A minibinder for NADH-quinone oxidoreductase subunit E

The surface this minibinder covers on NADH-quinone oxidoreductase subunit E is made of helices and loops, with aromatic and aliphatic side chains lying among charged and polar ones. The binder has 68 residues and faces it with two helices. All structures and outcomes described here are computed predictions, and none has been measured in an experiment.

Target sequence: MSDVAAPVVETKPTTDRAQKPAAEPTTIAPEDFRKPSAIAKPAEADDLKLISGVGPRIEGVLHSLGIYTFAQIAEWQAPEIAWVDDYLNFRGRVARDNWIAQAGALADGGLEEYQRRFGKSPR

Starting binder: PSPEDQAEMAILREIISILKGISQELMRTLEEGPGEEEEAIERTKSAYPQTKDMIFRLRARLYKLKAQ

Computed backbone of the complex, before any changes:
């Protein structure tokens, strides 16, 4: 009697498995990448986690690169952005999450300026 | 490219593939942090930048060989 319950299997493409890693090695033009300038750890580092897309672990990696302040991140140009994005295995995430503009706002006036520019709290 | 250059390019591709796998594991260790011993985390913090630098240099060398 237990097989009366029809196996109602909706056949639908419910899963979008776009987890294909780009595994092929590619060449790079070295002049398109520049490691950001590092500084010594300041007496008071900025809380980089206020940047959307930066968690505690990524902050730790940034610290290991000598990146401690919003002002540093705000000054990155395209070669530094590309370098950091590749270093973190991010595939364009630094630009997509707009780290530069967020860091700029935080460097210019902290949370108040961030809220003024983006209309929301960083958290 | 010469037979020597082609052999070098093949070796570089294999080394790059291995190093990319290692860098992914090292990054997972950095991201998981608290589950590791303090010394293992410090070794990973040292190893990760060296691994990434090696990958970068090898990919640049491969670029140069392909341009010849």
């Amino acid at each position: 009697m237990s097989d009366v319950a029809a196996p109602v299997v909706e056949t639908k493409p419910t899963t979008d498995r776009a987890q294909k890693p780009a595994a092929e090695p590619t060449t790079i033009a070295p002049e398109d990448f520049r490691k950001p300038s590092a500084i010594a750890k300041p007496a008071e580092a900025d809380d980089l986690k206020l940047i959307s897309g930066v968690g505690p672990r990524i902050e730790g990696v940034l610290h290991s690169l000598g990146i401690y302040t919003f002002a540093q991140i705000a000054e990155w140009q395209a070669p530094e952005i590309a370098w950091v994005d590749d270093y973190l295995n991010f595939r364009g995430r630094v630009a997509r999450d707009n780290w530069i503009a967020q860091a700029g706002a935080l460097a210019d006036g902290g949370l108040e300026e961030y809220q003024r520019r983006f209309g929301k709290s960083p958290r | 490219p010469s037979p020597e250059d082609q052999a070098e390019m093949a070796i570089l591709r294999e080394i790059i593939s291995i190093l990319k796998g290692i860098s992914q594991e090292l990054m997972r260790t950095l991201e998981e942090g608290p589950g590791e011993e303090e010394e293992a985390i410090e070794r990973t913090k040292s190893a990760y930048p060296q691994t990434k630098d090696m990958i970068f240099r090898l990919r640049a060398r491969l670029y140069k060989l392909k341009a010849q």

Each mutant is made from the running best and compared with it, beginning with the starting binder.

What does isoleucine in place of Leu30, on the binder's first helix, do? The prediction is about level, so leucine stays. Both side chains only graze the target's Arg57 and Val61, and rearranging the same carbon atoms seems to matter little at so loose a contact.

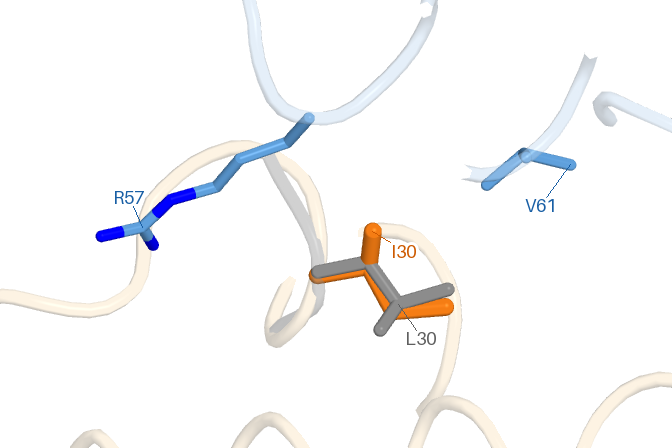
Isoleucine (orange) in place of Leu30 (gray) beside target Arg57 and Val61 (blue), with the old binder laid onto the new pose. Dashes in these pictures mark polar contacts in a single prediction; only those that persist from model to model count as bonds in the text.

What about tyrosine in place of Pro49 and histidine in place of Tyr63, both on the second helix? This mutant comes out behind in the prediction. Pro49 brushes the target's Tyr87, while Tyr63 lies along the target from Thr27 to Pro30. A smaller, more polar ring may cover that stretch less well, but the mutant cannot be placed reliably, and neither replacement can be singled out.

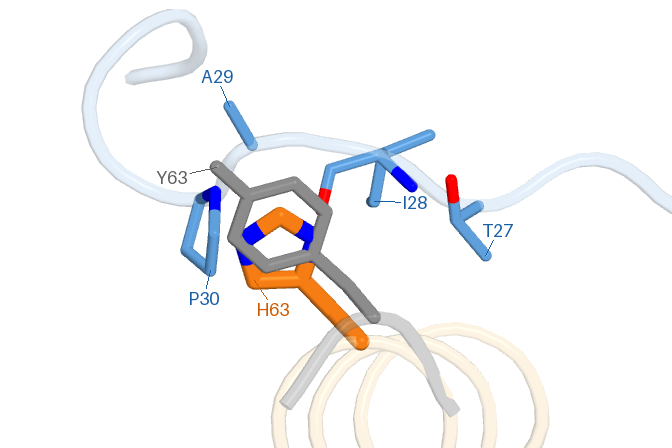
Histidine in place of Tyr63, laid onto the earlier pose, with target Thr27, Ile28, Ala29 and Pro30.

Does phenylalanine in place of Leu62 make a difference? Predicted binding is essentially unchanged, and leucine is kept. It rests against the target's Thr27 from the second helix. The mutant's position is uncertain, so whether the ring does the same is unknown.

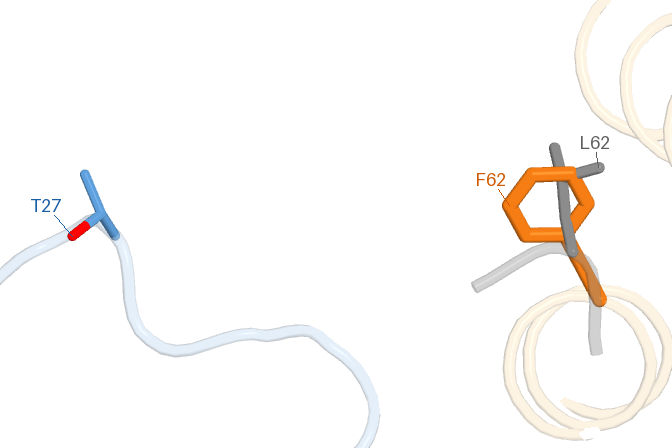
Phenylalanine in place of Leu62, with target Thr27.

How does phenylalanine in place of Met27 fare? It is expected to give a weaker binder. The methionine reaches from the first helix to the target's Leu88, whereas the mutant finds no dependable pose. A rigid ring may fit poorly where a flexible chain can adapt.

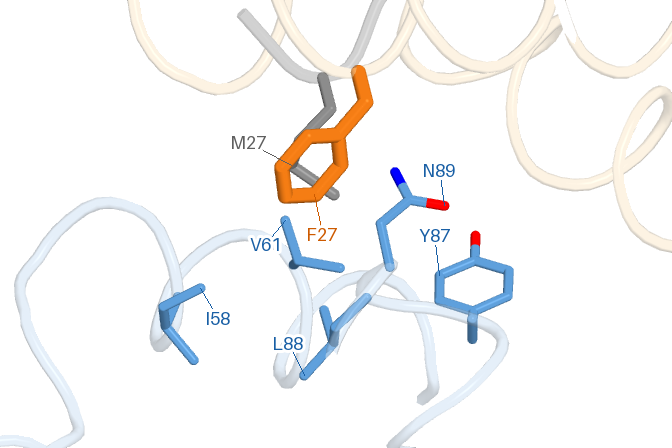
Phenylalanine in place of Met27, with target Ile58, Val61, Tyr87, Leu88 and Asn89.

What follows from valine in place of Ile16 and aspartate in place of Glu32? The result is a predicted loss. Both replacements shorten first-helix side chains that only skim the target, at Pro25 and Arg57 respectively. Such faint contacts do not explain the loss, and the mutant has no reliable pose to inspect.

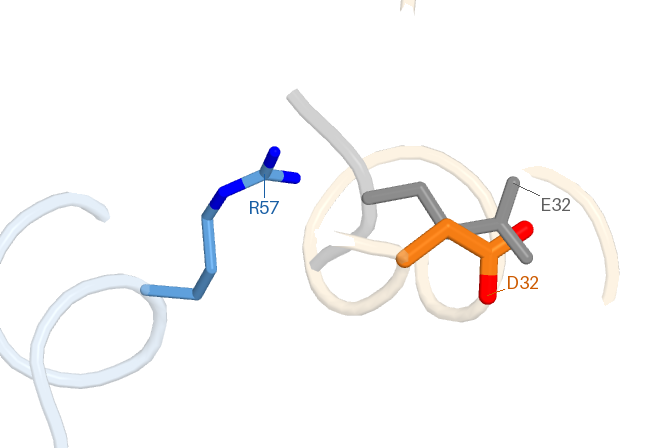
Aspartate in place of Glu32, with target Arg57.

And arginine in place of Tyr48, on the second helix? It comes out behind in the prediction. The tyrosine lies against the target's Tyr87 and hydrogen bonds to that residue's backbone and to Asn89. With arginine the binder's placement is unclear, perhaps because a flexible, charged chain cannot reproduce this mix of ring packing and hydrogen bonding.

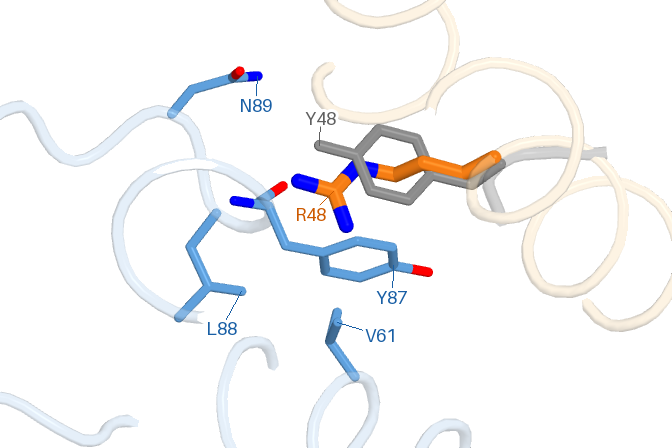
Arginine in place of Tyr48, laid onto the earlier pose, with target Val61, Tyr87, Leu88 and Asn89.

What happens with methionine in place of Lys52, one turn further along? This is a large predicted gain, and the mutant becomes the running best. The lysine leans on the target's Tyr87 and hydrogen bonds to Asn89 and the backbone of Asp86. Methionine keeps only the Tyr87 contact, and the binder shifts. Its Lys20 now forms a salt bridge with target Asp86 and a hydrogen bond to Asn89, and its Met27 reaches target Ile58. An uncharged chain probably costs less to bury against the aromatic ring, while Lys20 takes over the polar work.

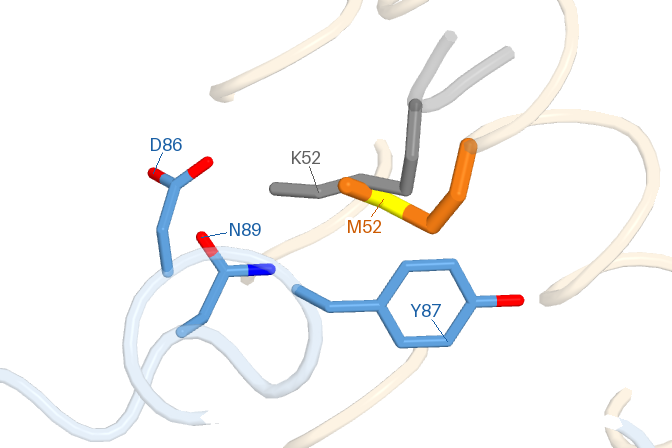
Methionine in place of Lys52, with target Asp86, Tyr87 and Asn89.

How about lysine in place of the binder's Glu31? This mutant is expected to be a much weaker binder. From the first helix, the glutamate touches the target's Ile58 and Phe90 and forms a salt bridge with Arg93. Lysine retains Phe90 but brings a positive charge close to the arginine, and the binder's Met27 loses contact with Phe90. Repulsion is a likely cause.

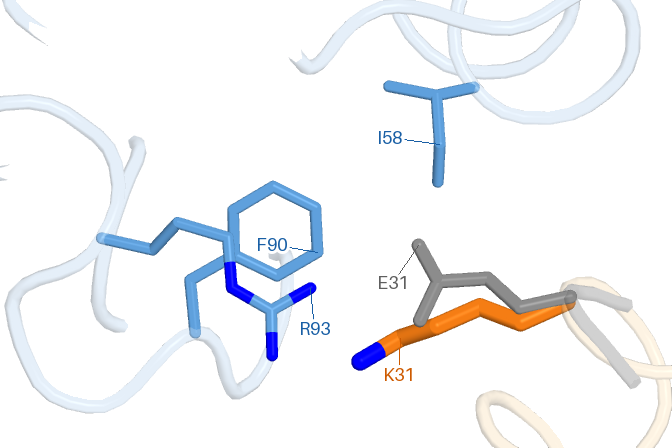
Lysine in place of binder Glu31, with target Ile58, Phe90 and Arg93.

What comes of proline in place of Gly21 together with histidine in place of Tyr63? The pair falls far behind in the prediction. Gly21 has no lasting contact with the target, and Tyr63 now rests on the target's Glu31. The mutant cannot be positioned with confidence. Proline may distort the first helix, since it lacks the backbone hydrogen that helices rely on, but its effect cannot be separated from the histidine's.

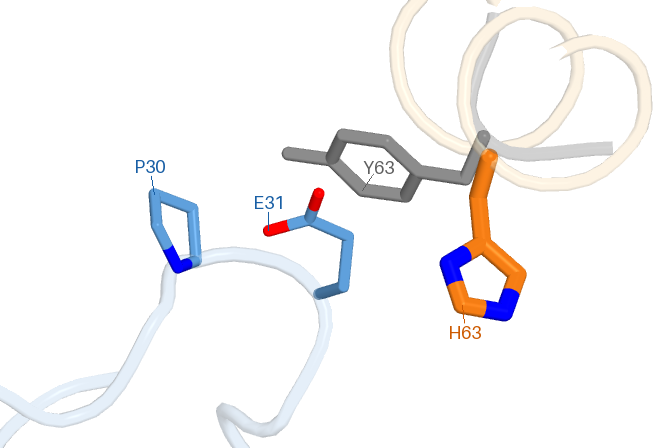
Histidine in place of Tyr63, laid onto the earlier pose, with target Pro30 and Glu31.

What does glutamine in place of Lys45, on the second helix, do? It comes out ahead in the prediction and is carried forward. The lysine hardly meets the target's Arg57, whereas glutamine hydrogen bonds to its backbone and settles against both Arg57 and Gly60. A neutral amide can presumably approach an arginine more easily than another positive charge can.

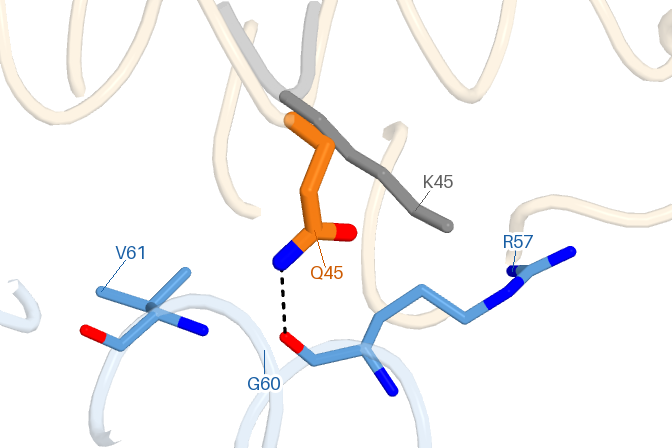
Glutamine in place of Lys45, with target Arg57, Gly60 and Val61.

How do tryptophan in place of Gln24 and tyrosine in place of Glu31 fare on the first helix? They bring a large predicted loss. Tryptophan keeps the glutamine's contact with target Asn89 and adds Arg91. Tyrosine keeps target Ile58 and adds Phe90 but gives up the Arg93 salt bridge, and the binder's Gln45 stops pressing against Arg57. The bulky rings may disturb the fit, though their separate effects are unknown.

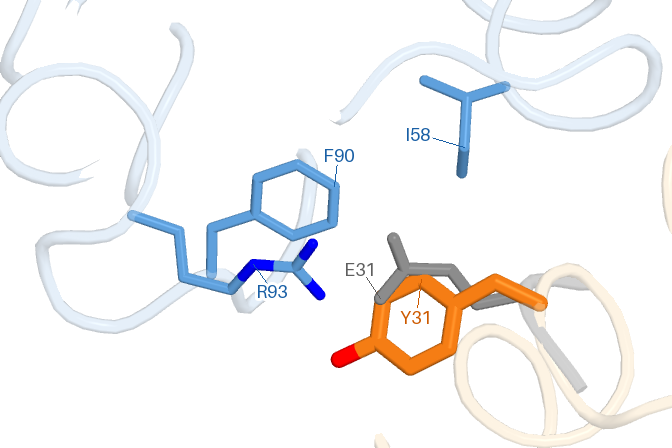
Tyrosine in place of binder Glu31 beside target Ile58, Phe90 and Arg93, with the old binder laid onto the new pose.

What about alanine in place of Ser23 and tyrosine in place of Phe56, one on each helix? The mutant is expected to be a weaker binder. Alanine cannot make the serine's hydrogen bond to target Asn89. Tyrosine preserves the ring's contacts with target Trp83 and Tyr87 and adds hydrogen bonds to Asp86 and the Tyr87 backbone. Meanwhile the binder's Lys20 lets go of Asp86 and Asn89, and its Gln24 leaves Asn89, suggesting that a whole polar network loosens.

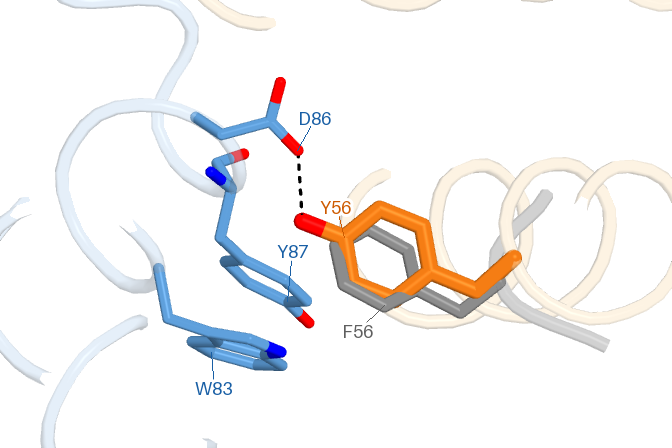
Tyrosine in place of Phe56, with target Trp83, Asp86 and Tyr87.

Does serine in place of Gln24 change things? It comes out behind in the prediction. The glutamine lies against the target's Asn89, while serine scarcely reaches it. The shorter side chain probably fails to span the gap between the first helix and this target loop.

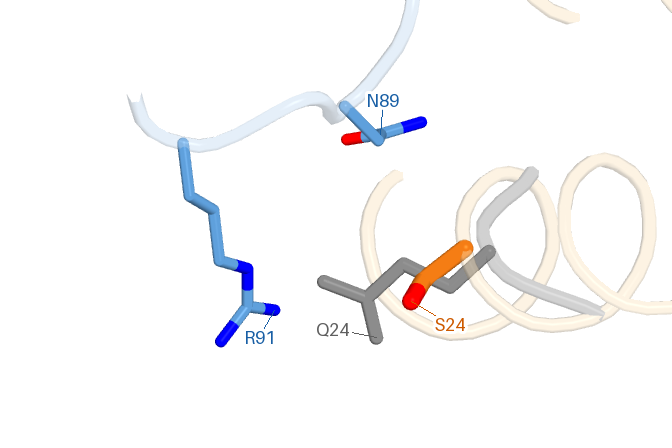
Serine in place of Gln24, with target Asn89 and Arg91.

What happens with tyrosine in place of Leu30? The predicted loss is large. By now the leucine sits against the target's Arg57 and hydrogen bonds to it through its own backbone. Tyrosine does both and also reaches Val61, but the binder's Glu31 loses target Ile58, and Gln45 loses its hold on Arg57. The larger ring seems to make its new contact at its neighbours' expense.

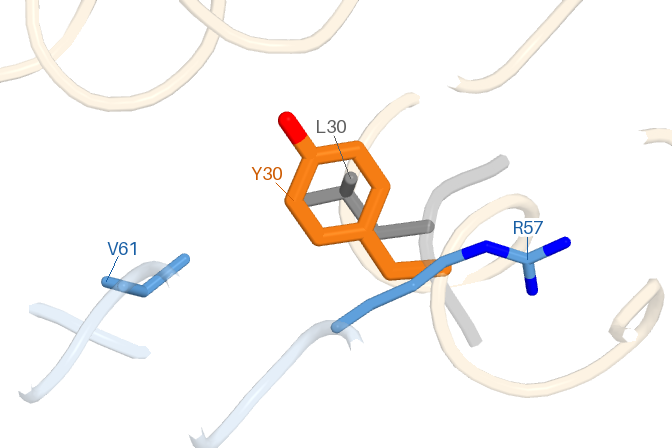
Tyrosine in place of Leu30, with target Arg57 and Val61.

And asparagine in place of Ser23 with lysine in place of Tyr63? This mutant is expected to be a far weaker binder. Asparagine only grazes target Asn89, without the serine's hydrogen bond. Lysine stays on the target's Glu31 and trades Pro30 for a salt bridge with Asp32. The binder's Arg59 picks up Pro30, but Gln24 parts from Asn89 and Gln45 from Arg57. The new contacts apparently cannot offset those lost, and either replacement could be responsible.

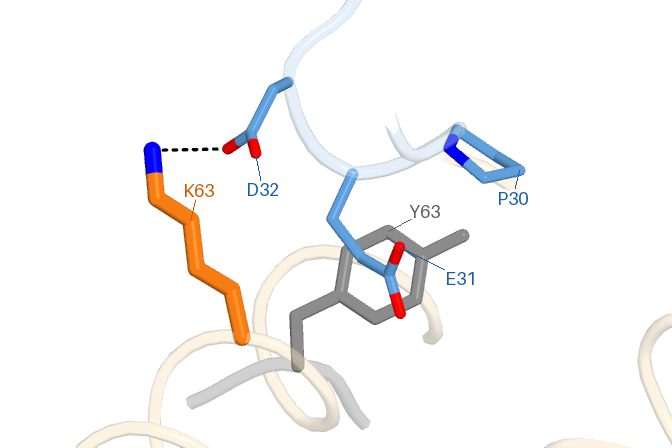
Lysine in place of Tyr63, with target Pro30, Glu31 and Asp32.

What does tyrosine in place of Phe56 do alone? It gives a predicted gain and joins the running best. The ring still lies against the target's Trp83 and Tyr87, and its hydroxyl hydrogen bonds to Asp86 and the Tyr87 backbone. That seems to outweigh lost packing of Gln45 against target Arg57 and of Tyr63 against target Glu31. It also points to alanine at position 23 as the source of the earlier pair's loss.

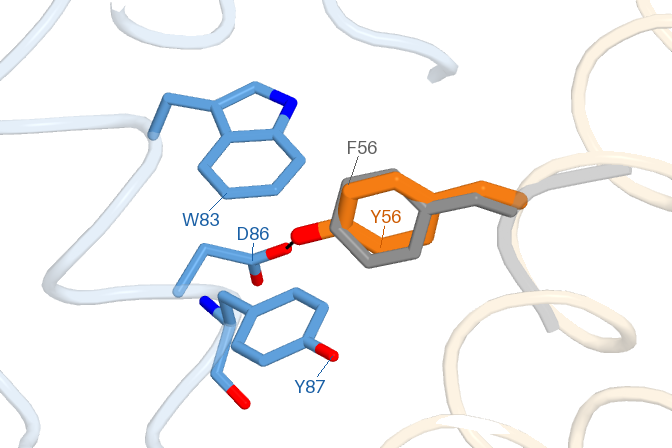
Tyrosine in place of Phe56, with target Trp83, Asp86 and Tyr87.

How do lysine in place of Gln45 and methionine in place of Arg59 fare on the second helix? They come out far behind in the prediction. Gln45 hydrogen bonds to the backbone of target Arg57, while Arg59 touches target Ile28 and forms a salt bridge with Asp86. The mutant has no trustworthy pose. Undoing the earlier gain at position 45 probably contributes, and removing the charge at 59 may add to it.

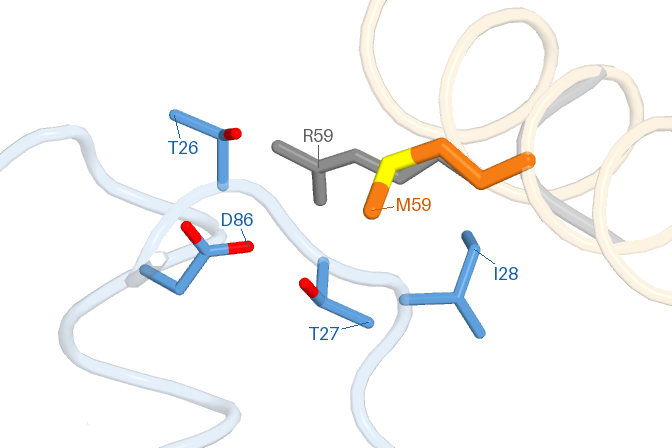
Methionine in place of Arg59, laid onto the earlier pose, with target Thr26, Thr27, Ile28 and Asp86.

What about leucine in place of both the binder's Glu31 and Gly33, the latter in the loop between its helices? This mutant is expected to be a stronger binder and becomes the running best. Leu31 keeps the contact with target Ile58 but gives up Phe90 and the Arg93 salt bridge, so that bridge appears dispensable. Leu33 makes the same backbone hydrogen bond to Arg57 as glycine. Elsewhere, Lys20 gains a hydrogen bond to the backbone of target Asp86, Tyr63 returns to the target's Glu31, and Lys66 forms a salt bridge with that glutamate. Leucine may suit the nonpolar Ile58, but neither replacement can take the credit alone.

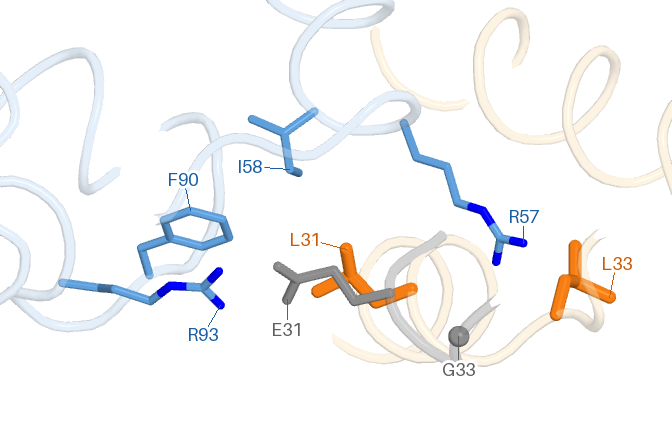
Leucines in place of binder Glu31 and Gly33, with target Arg57, Ile58, Phe90 and Arg93.

That mutant is the best overall. It carries Leu31, Leu33, Gln45, Met52 and Tyr56, has a confidently modelled interface, and is expected to be a much stronger binder than the start.

Final binder: PSPEDQAEMAILREIISILKGISQELMRTLLELPGEEEEAIERTQSAYPQTMDMIYRLRARLYKLKAQ

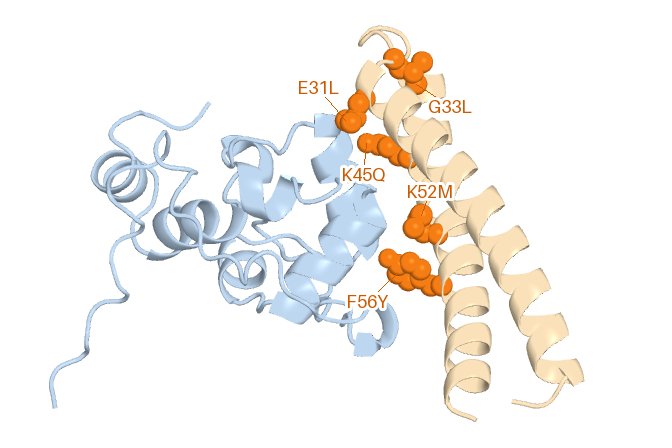
The final complex, with the target pale blue, the binder pale orange and the side chains that differ from the start as orange spheres.

Against this target, the predictions favor a binder that surrounds the target's Tyr87 with uncharged side chains: methionine at 52, and tyrosines at 48 and 56 that both pack and hydrogen bond. The target's neighbouring Asp86 and Asn89 take polar partners, supplied by the binder's Lys20, Ser23, Gln24 and Arg59. Flexible Met27 covers the target's nonpolar Ile58, Leu88 and Phe90, joined at Ile58 by Leu31. The target's Arg57 is best met by a neutral amide at 45, alongside backbone hydrogen bonds from positions 30 and 33. At the edge, the binder's Tyr63 and Lys66 meet the target's Pro30 and Glu31 patch.

The predictions disfavor lysine at binder positions 31, 45 and 52, arginine at 48, aromatic rings at 27 and 30, and shorter side chains at 23 and 24. They also caution against judging a replacement by its own contacts, since a new one can come at the cost of others across the interface.